A binder for this site on a GbsR/MarR family transcriptional regulator from Streptomyces faced a mixed chemical problem. Leucines, alanines and glycines offered a surface for nonpolar packing, but they lay among serines, exposed backbone groups and charges of both signs. Covering the nonpolar parts meant also accommodating polar groups that would lose contact with water.

Target sequence: MDDRTLAYTDRMAAFYAREYGFPPVAGRVLGYLLVCQPPQQTIAQLAGGLLASRSAIVGAVDLLAGHHAVRRTRSAGQRADYIGLDPRALEPSGFEGATYRQQAELAREALRLLDEGDTQRRSIIEEAAAFYDFMAERMPQLLDEWHAQRVRPRERD

The starting design was a 65-residue helical minibinder: SKERLREREAEIERIIRRYRSGELTKAEFLREAQRLFERFADDFDDEDEEDFERLRRAILEVARE

The two are predicted to dock like this:
């Protein structure tokens, strides 16, 4: 692995730590798997490539797998798992209406717990709940539009 | 485990000296470091994450020289 790849993985680490609260090694793993050769790596190969401990790589892989960003595969006759990008990593994950609906419900529950006199926090939470309801309706439509644009049926078939 | 850490530090120090002396190019130095870390991961001993992150930082700082 060269300097450019190490620098890229560090930029990925900074981005995912800031935007998603990931430990830095998780963003490094994700960035490496986007560009590494071969595209699937063992835990030991990731540890070597990223200059990290085995336990840091295992923790990062577990975290990323829970987010559907990486995938473990097991070969028959081998003891080591191979780690690569999950096919779902290329899909926008924030477009699911059910997740926004759950966030709206949690926001409304918070309003029921808040003192009625806390007008500033209530106003912020009320606006968030309304936004989540809006997104719950609109995001599935946006995802459908994206999929239709990405996959264009052949017109003569 | 403390004895193994000293051994790993000694291996890292040796490749740093080879780089600083001009025996290794920057690319060769990084490749040697990655080979060492891959082998360390195969050892299956208990490891301290802070120690490994310290070694990683030392390698990357040397590579920027």
């Amino acid at each position: 692995m060269d300097d450019r790849t190490l620098a890229y993985t560090d930029r990925m680490a900074a981005f995912y730590a800031r935007e998603y609260g990931f430990p830095p090694v998780a963003g490094r793993v994700l960035g490496y798997l986007l560009v590494c050769q071969p595209p699937q790596q063992t835990i030991a190969q990731l540890a070597g490539g990223l200059l990290a401990s085995r336990s840091a790589i295992v923790g990062a892989v577990d975290l990323l797998a829970g987010h559907h960003a990486v995938r473990r595969t097991r070969s028959a006759g081998q003891r080591a798992d191979y780690i690569g990008l999950d096919p779902r990593a290329l899909e926008p994950s924030g477009f699911e209406g059910a997740t926004y609906r759950q966030q709206a419900e949690l926001a409304r529950e918070a309003l029921r717990l808040l003192d009625e006199g806390d007008t500033q926090r209530r106003s912020i939470i009320e606006e968030a709940a309304a936004f989540y309801d809006f997104m719950a309706e609109r995001m599935p439509q946006l995802l459908d539009e994206w999929h239709a644009q990405r996959v264009r049926p052949r017109e003569r078939d | 485990s403390k004895e193994r850490l000293r051994e790993r530090e000694a291996e890292i120090e040796r490749i740093i000296r080879r780089y600083r002396s001009g025996e290794l190019t920057k690319a060769e130095f990084l490749r040697e470091a990655q080979r060492l870390f891959e082998r360390f991961a195969d050892d299956f001993d208990d490891e301290d994450e802070e120690d490994f992150e310290r070694l990683r930082r030392a390698i990357l700082e040397v590579a920027r020289e």

All structures were computed, as was every judgment that a substitution strengthened, weakened or preserved binding; nothing was measured.

In the starting model, the binder's second helix ran from the target's N-terminus across the segment from A44 to R54. The following binder loop met target S53 to S55, and the third helix reached target D10, R28 and L50 to A56. Each variant was made from, and compared with, the best design up to that point, called the reference. Substitutions always refer to the binder and were carried forward only when the variant became the reference.

## Variant 1: F44E

The F44E variant looked like a better predicted binder than the starting design. F44, in the binder loop, had packed against target R54, whereas E44 made no persistent contact with the target. A glutamate may suit an exposed loop near an arginine better than a phenyl ring does, but no salt bridge was seen, and the contacts did not explain the gain. This variant became the reference.

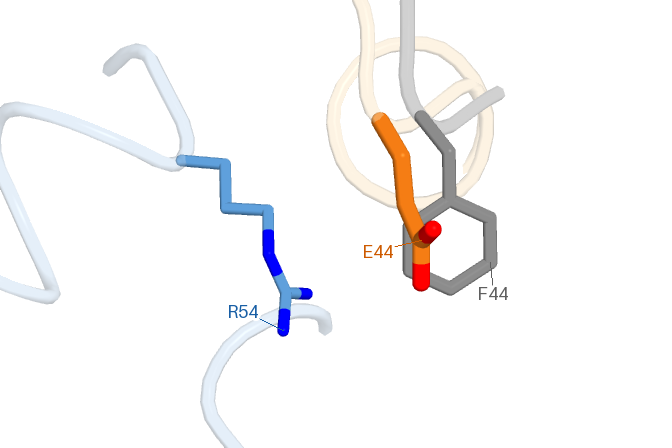
F44E near target R54, with the old side chain in gray, the new one in orange and target residues in blue. Here and below, any dashes link polar atoms that lie close in one sampled model; some don't hold up in repeat predictions, and the text doesn't count them.

## Variant 2: E49Q/L60N

Compared with the reference, E49Q/L60N produced much looser predicted binding, with no reliable docking geometry. Both positions lay in the third helix. E49 had packed against target A56 and hydrogen-bonded to its backbone, while L60 had only grazed target L6 and L51. Glutamine is a weaker hydrogen-bond acceptor than glutamate, and asparagine is more polar and less suited to helices than leucine. Either could have caused the loss.

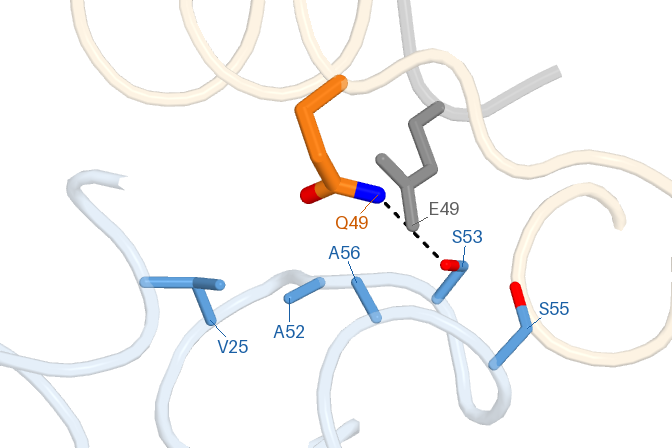
E49Q with target V25, A52, S53, S55 and A56.

## Variant 3: F37S/E38S

Following F37S/E38S, the binder was expected to bind far less tightly, and the model could not place it with confidence. In the second helix, F37 had covered target L51 and A52, and E38 had rested against target A44 and Q45. Adjacent serines probably left too little side chain to span this stretch, although their separate effects were not resolved.

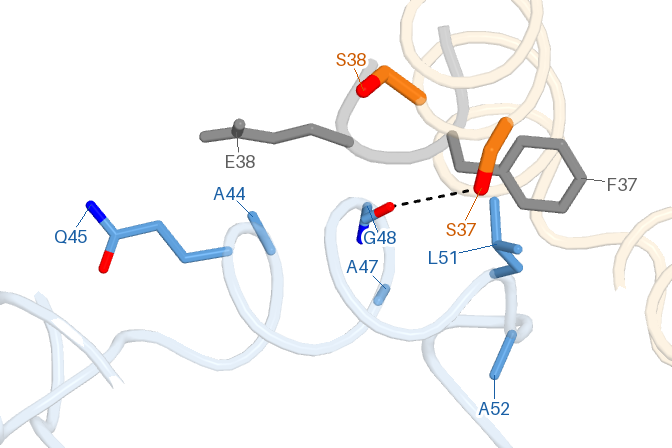
F37S/E38S with target A44, Q45, G48, L51 and A52.

## Variant 4: Q34Y/I59K

The Q34Y/I59K variant looked like a far worse predicted binder and had no dependable bound arrangement. Q34, in the second helix, had fitted against target M1, G48, G49 and L51, with a hydrogen bond to the M1 backbone. I59, in the third helix, had lightly touched target L51. Tyrosine may have been too large for the close approach to the glycines, or lysine may have brought an unpaired charge toward the leucine.

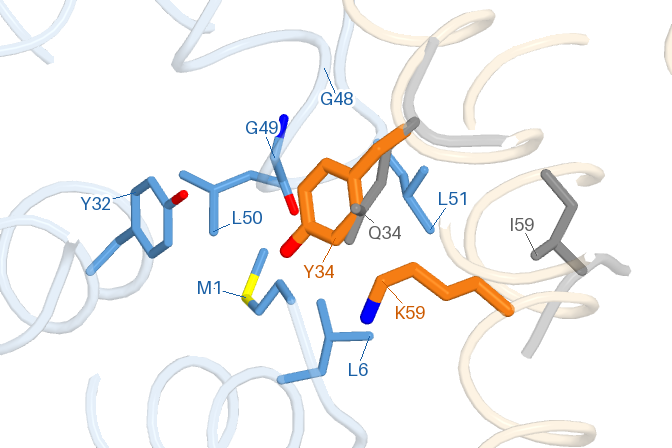
Q34Y/I59K laid onto the earlier design's pose, with target M1, L6, G48, G49 and L51.

## Variant 5: Q34I/E38Y

Q34I/E38Y gave much weaker computed binding than the reference, and its position on the target was uncertain. Isoleucine could not reproduce the side-chain hydrogen bonding of Q34 to the target backbone, and tyrosine put a rigid ring where E38 had met target A44 and Q45. The result suggested that this face of the second helix needed more than added hydrophobicity, without showing which substitution was responsible.

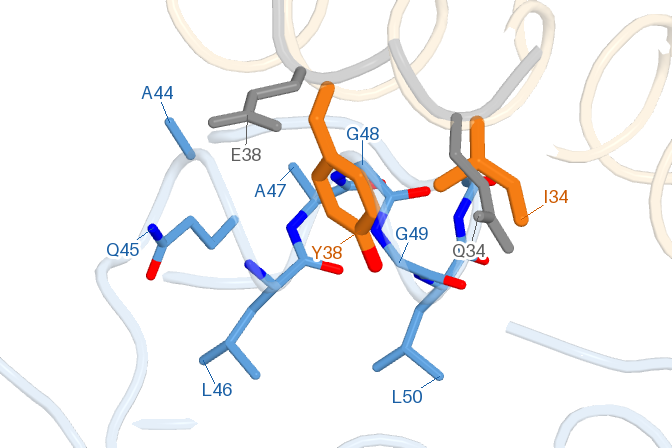
Q34I/E38Y laid onto the earlier design's pose, with target A44, Q45, G48, G49 and L51.

## Variant 6: L30M/R56N

After L30M/R56N, the binder was predicted to hold the target far less tightly, and no credible complex emerged. L30, in the second helix, had packed against target L6. R56, in the third, had formed a salt bridge with target D10, hydrogen-bonded to the backbone of target L50, and packed against target L51 and R28, despite the latter's like charge. Asparagine lacks both the reach and the charge for this role. It was the more likely cause, though the conservative L30M was not tested alone.

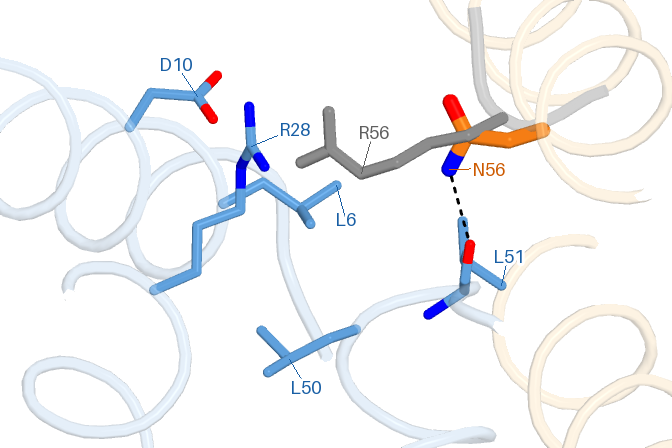
R56N with target L6, D10, R28, L50 and L51.

## Variant 7: K26G/R56E

The K26G/R56E variant appeared to be a much poorer binder in the prediction. Glycine in the second helix removed the packing and salt bridge between K26 and target D3. E56 merely brushed target L51, losing the pairing with D10 and the bond to the L50 backbone. Binder E49 gained a hydrogen bond to target S53, while binder Q34 lost its bond to target M1. Any attraction between E56 and target R28 evidently did not offset the combined losses.

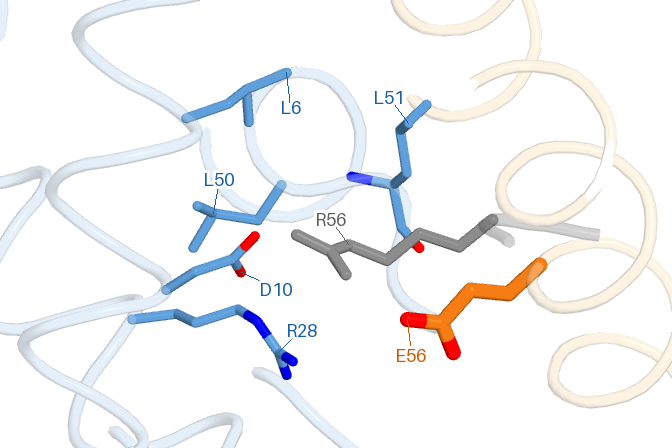
R56E with target L6, D10, R28, L50 and L51.

## Variant 8: E38G/R56Q

Relative to the reference, E38G/R56Q produced far looser modelled binding. Q56 packed against target L51 and hydrogen-bonded to the backbone of L50 and L51, but could not form the salt bridge to D10. G38 made only glancing contact with target A44 and G48. Nearby, binder F37 lost target A52, and binder A41 lost target A44 and R54. Backbone bonding at position 56 was thus insufficient, at least alongside a glycine that may have loosened the second helix.

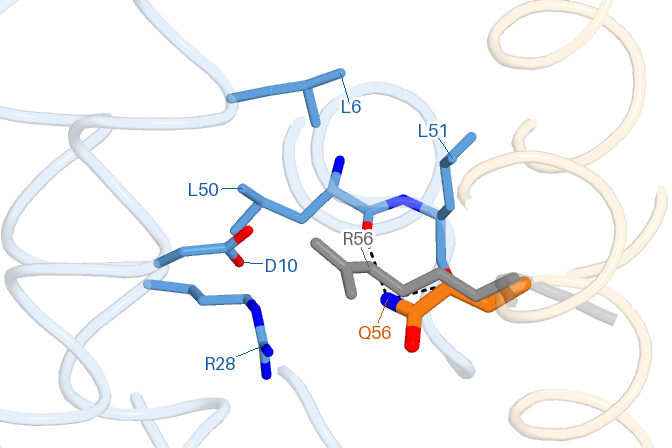
R56Q with target L6, D10, R28, L50 and L51.

## Variant 9: E38H/F52W

Following E38H/F52W, the binder was expected to bind less tightly than the reference. H38 kept the packing against target A44 and Q45. In the third helix, W52 reached target A52 as well as S53, which F52 had already contacted, and binder L30 gained contact with target D3. However, binder A41 lost target R54, and binder E47 lost both its packing on S53 and its bond to the R54 backbone. The larger ring may have displaced the neighboring loop, though an effect of histidine could not be excluded.

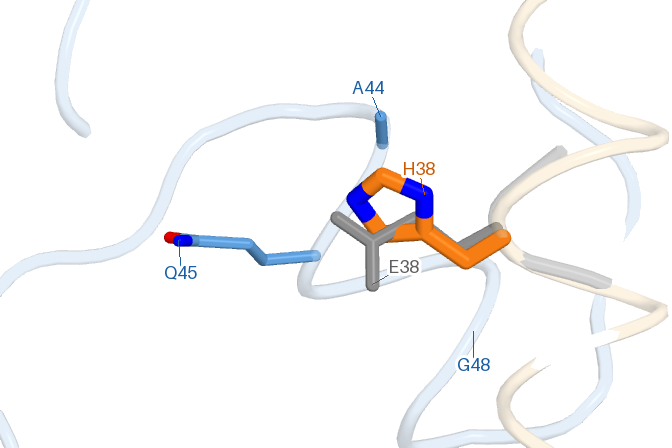
E38H with target A44, Q45 and G48.

## Variant 10: E47D

The E47D variant looked like neither a better nor a worse predicted binder. Like E47, the shorter D47 packed against target S53 and hydrogen-bonded to the backbone of R54. Either carboxylate could apparently reach this partner from the binder loop. The reference kept E47.

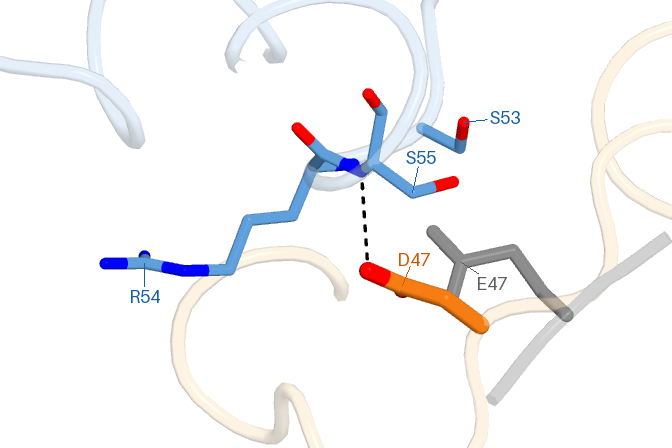
E47D with target S53, R54 and S55.

## Variant 11: E38V/F52Y

E38V/F52Y produced looser predicted binding than the reference. V38 only skimmed target A44 and G48, giving up the contact with Q45, while Y52 packed against target A52 and S53. The contacts of binder A41 and E47 with target S53 and R54 were lost just as with E38H/F52W. This recurrence suggested crowding by larger rings at position 52, but both variants had also replaced E38.

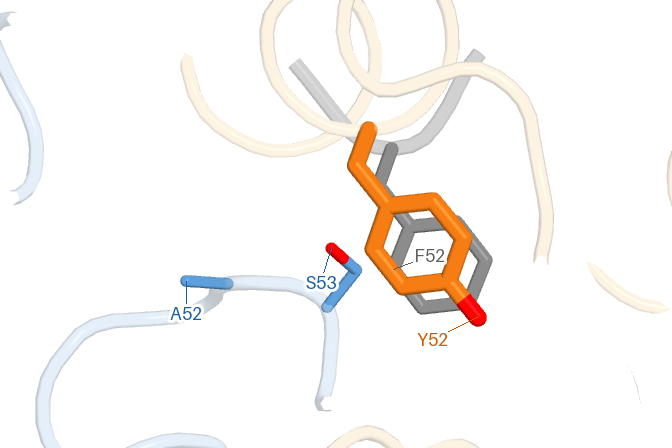
F52Y with target A52 and S53.

## Variant 12: E38D/R56M

With E38D/R56M, the binder was expected to bind much less tightly, and its placement was unreliable. Methionine could in principle mimic the aliphatic stem of R56 against target L51, but not its polar interactions with target D10 and the L50 backbone. Aspartate retained the charge of E38 with less reach toward target A44 and Q45. Both losses may have contributed.

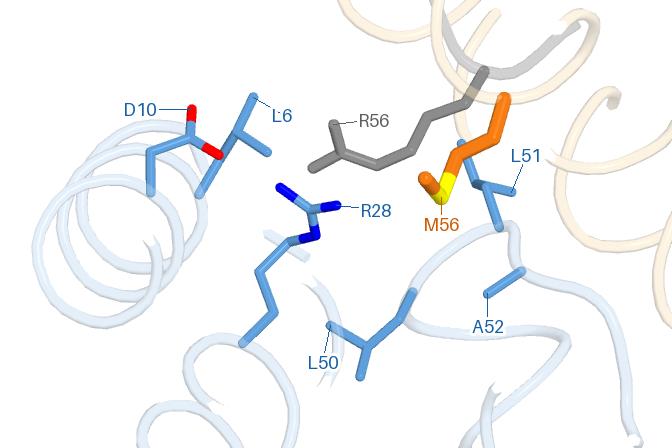
R56M with target D10, R28, L50, L51 and A52.

## Variant 13: R56W

The R56W variant looked like a far worse predicted binder, with no well-defined bound position. This substitution isolated position 56 and showed that replacing it could alone disrupt the modelled complex. Tryptophan is large and can donate a hydrogen bond, but it is rigid and neutral. Together with the earlier replacements, it pointed to a need for a long, flexible cation able to reach both target D10 and the L50 backbone.

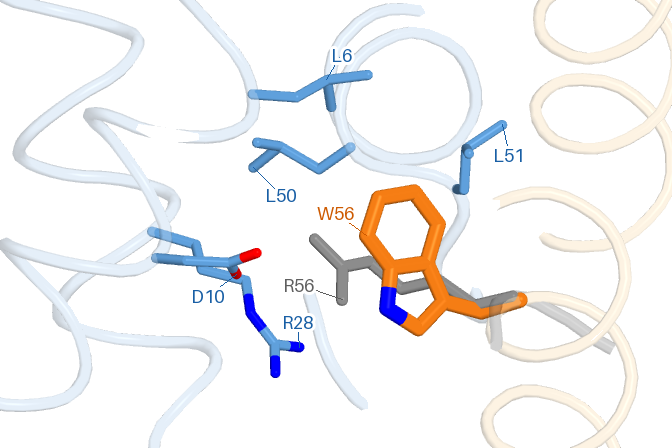
R56W laid onto the earlier design's pose, with target L6, D10, R28, L50 and L51.

## Variant 14: E53Y/R56G

Against the reference, E53Y/R56G gave much looser computed binding. E53, in the third helix, had formed a salt bridge with target R28, whereas Y53 found no stable partner. G56 retained only marginal contact with target L51, and binder Q34 lost its bond to the target M1 backbone. The binder had given up its complement to both target D10 and R28. Because replacing R56 could be so damaging alone, the contribution of E53 remained unknown.

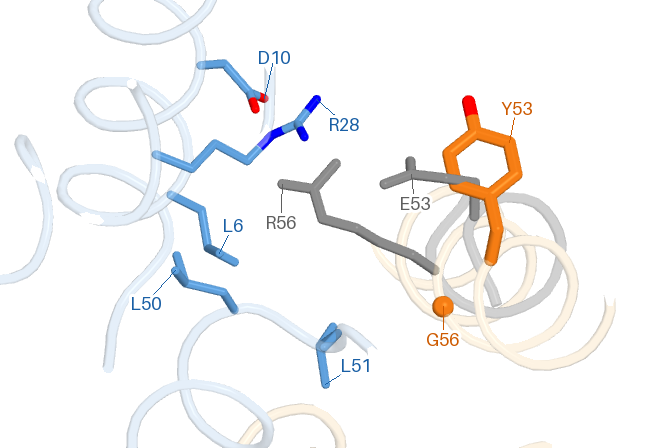
R56G with target L6, D10, R28, L50 and L51.

## Variant 15: E47R

Following E47R, the binder was predicted to bind less tightly. R47 made no lasting target contact, losing the packing on S53 and the bond to the R54 backbone, although binder L30 gained contact with target D3. Arginine cannot accept a hydrogen bond from a backbone amide and could be repelled by target R54. Given the tolerance of aspartate, this position appeared to favor an acid.

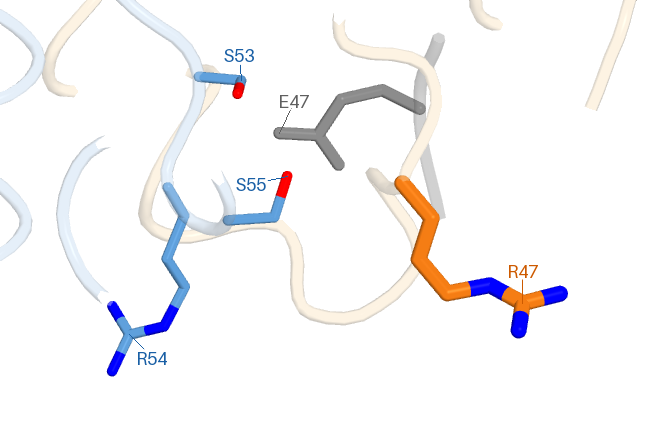
E47R with target S53, R54 and S55.

## Variant 16: D42E/A63L

The D42E/A63L variant looked like a better predicted binder than the reference. E42, in the second helix, touched target A44 only lightly, as D42 had. L63, in the third helix, just reached target D3 and L6, where alanine had made no regular contact. Binder L30 gained packing against target D2, while the K26 salt bridge to target D3 and the Q34 bond to target M1 disappeared, so neither seemed essential.

Glutamate favors helices more than aspartate does, and leucine may have extended the nonpolar edge of the interface, but neither could be credited separately. The new reference carried F44E/D42E/A63L.

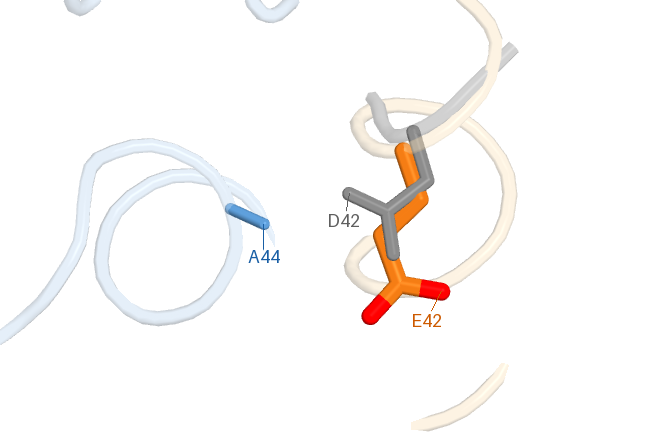
D42E with target A44.

## Variant 17: K2E/E47D

K2E/E47D produced predicted binding about equivalent to that of the reference. Position 2, in the first helix, had no sustained target contact with either charge. E47 had only brushed target S55 in this reference, whereas D47 packed against S53 and hydrogen-bonded to the backbone of R54 and S55. These added contacts brought no evident net benefit, consistent with the two acids being interchangeable. Neither substitution was retained.

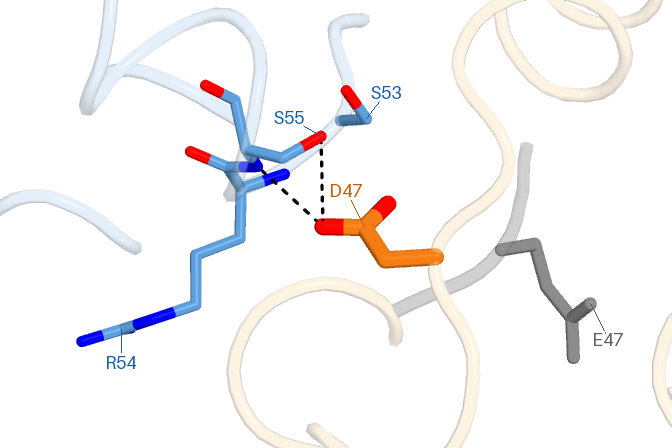
E47D with target S53, R54 and S55.

## Variant 18: Y19R/F52A

Following Y19R/F52A, the binder was expected to bind more tightly than the reference. Position 19, in the first helix, had no steady contact with the target before or after. Binder F52 had packed against target A52 and S53, and its alanine replacement kept only S53. A small side chain may have let the binder settle closer, which would fit the poorer results with tryptophan and tyrosine. An indirect effect of Y19R remained possible. Both substitutions entered the reference.

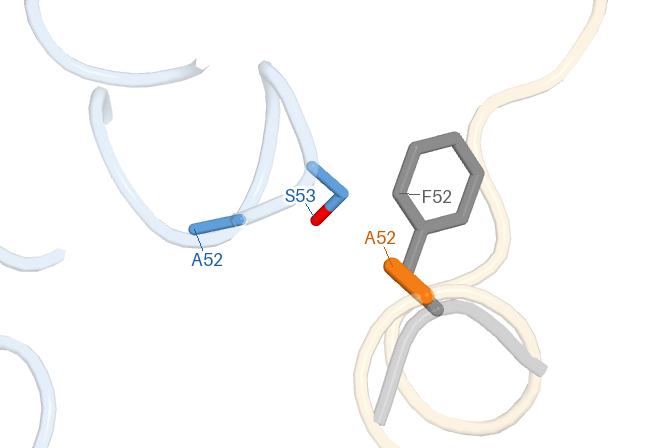
F52A with target A52 and S53.

## Variant 19: F37E

The F37E variant looked like a far worse predicted binder. E37 still packed against target L51 but no longer reached A52. Binder E44 gained a salt bridge with target R54, yet binder A41, E49 and A52 lost their packing against target R54, A56 and S53, respectively. A carboxylate on this nonpolar patch probably carried a desolvation cost and shifted the interface. As with F37S/E38S, removing the ring was poorly tolerated, and F37 was kept.

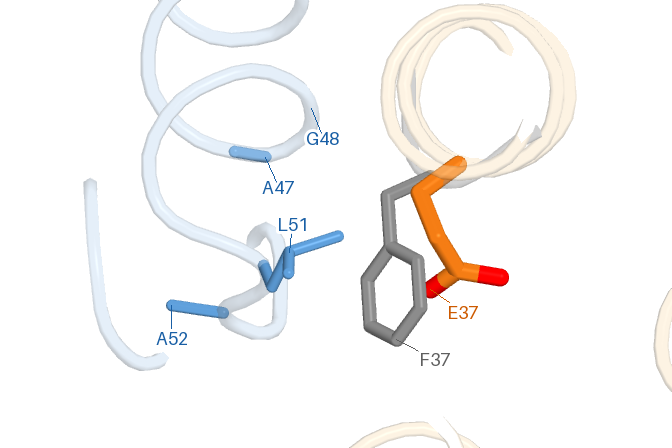
F37E with target A47, G48, L51 and A52.

## Final design and requirements of the site

The best design was variant 18, which carried Y19R/D42E/F44E/F52A/A63L. It had a confidently modelled interface and far better predicted binding than the starting design.

Final sequence: SKERLREREAEIERIIRRRRSGELTKAEFLREAQRLFERFAEDEDDEDEEDAERLRRAILEVLRE

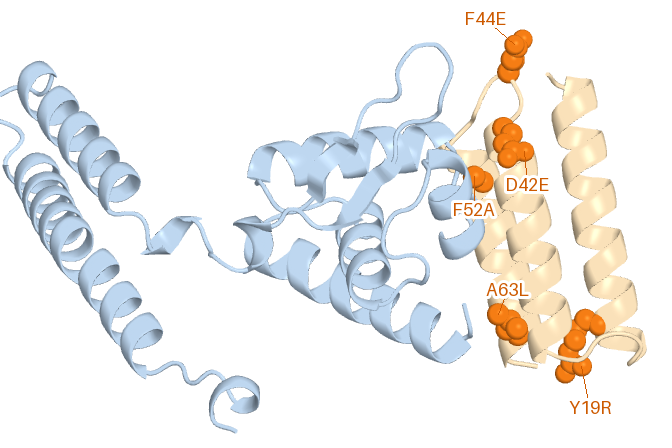
The final complex, with the target in pale blue, the binder in pale orange and side chains that differ from the start as orange spheres.

The predictions most clearly favored two binder residues on either side of the chemical divide: a hydrophobic ring at F37, covering target L51 and A52, and arginine at position 56, linking target D10 to the L50 backbone. They also favored glutamate or aspartate at position 47, facing the backbone of target R54 and S55.

Other binder residues completed the final interface, with support only from contacts and combined substitutions. L30 met target D2, D3 and L6, and I59 met L51. Q34 lay against the target glycines and bonded to the G49 backbone. E38 and E42 packed against target A44, and the small A41 approached R54 closely enough for a backbone hydrogen bond. E49 bonded to target S55 and the A56 backbone, while E53 paired with target R28.

The predictions favored glutamate over phenylalanine at position 44 and, less certainly, a small residue at position 52. They disfavored every tested replacement of R56, polar replacements of F37 and arginine at position 47. Larger rings at position 52 and changes to Q34 or E38 also fared poorly, though only in combination. Overall, the site appeared to favor hydrophobic cover over L51, surrounded by polar side chains of suitable charge and reach, without added bulk near S53.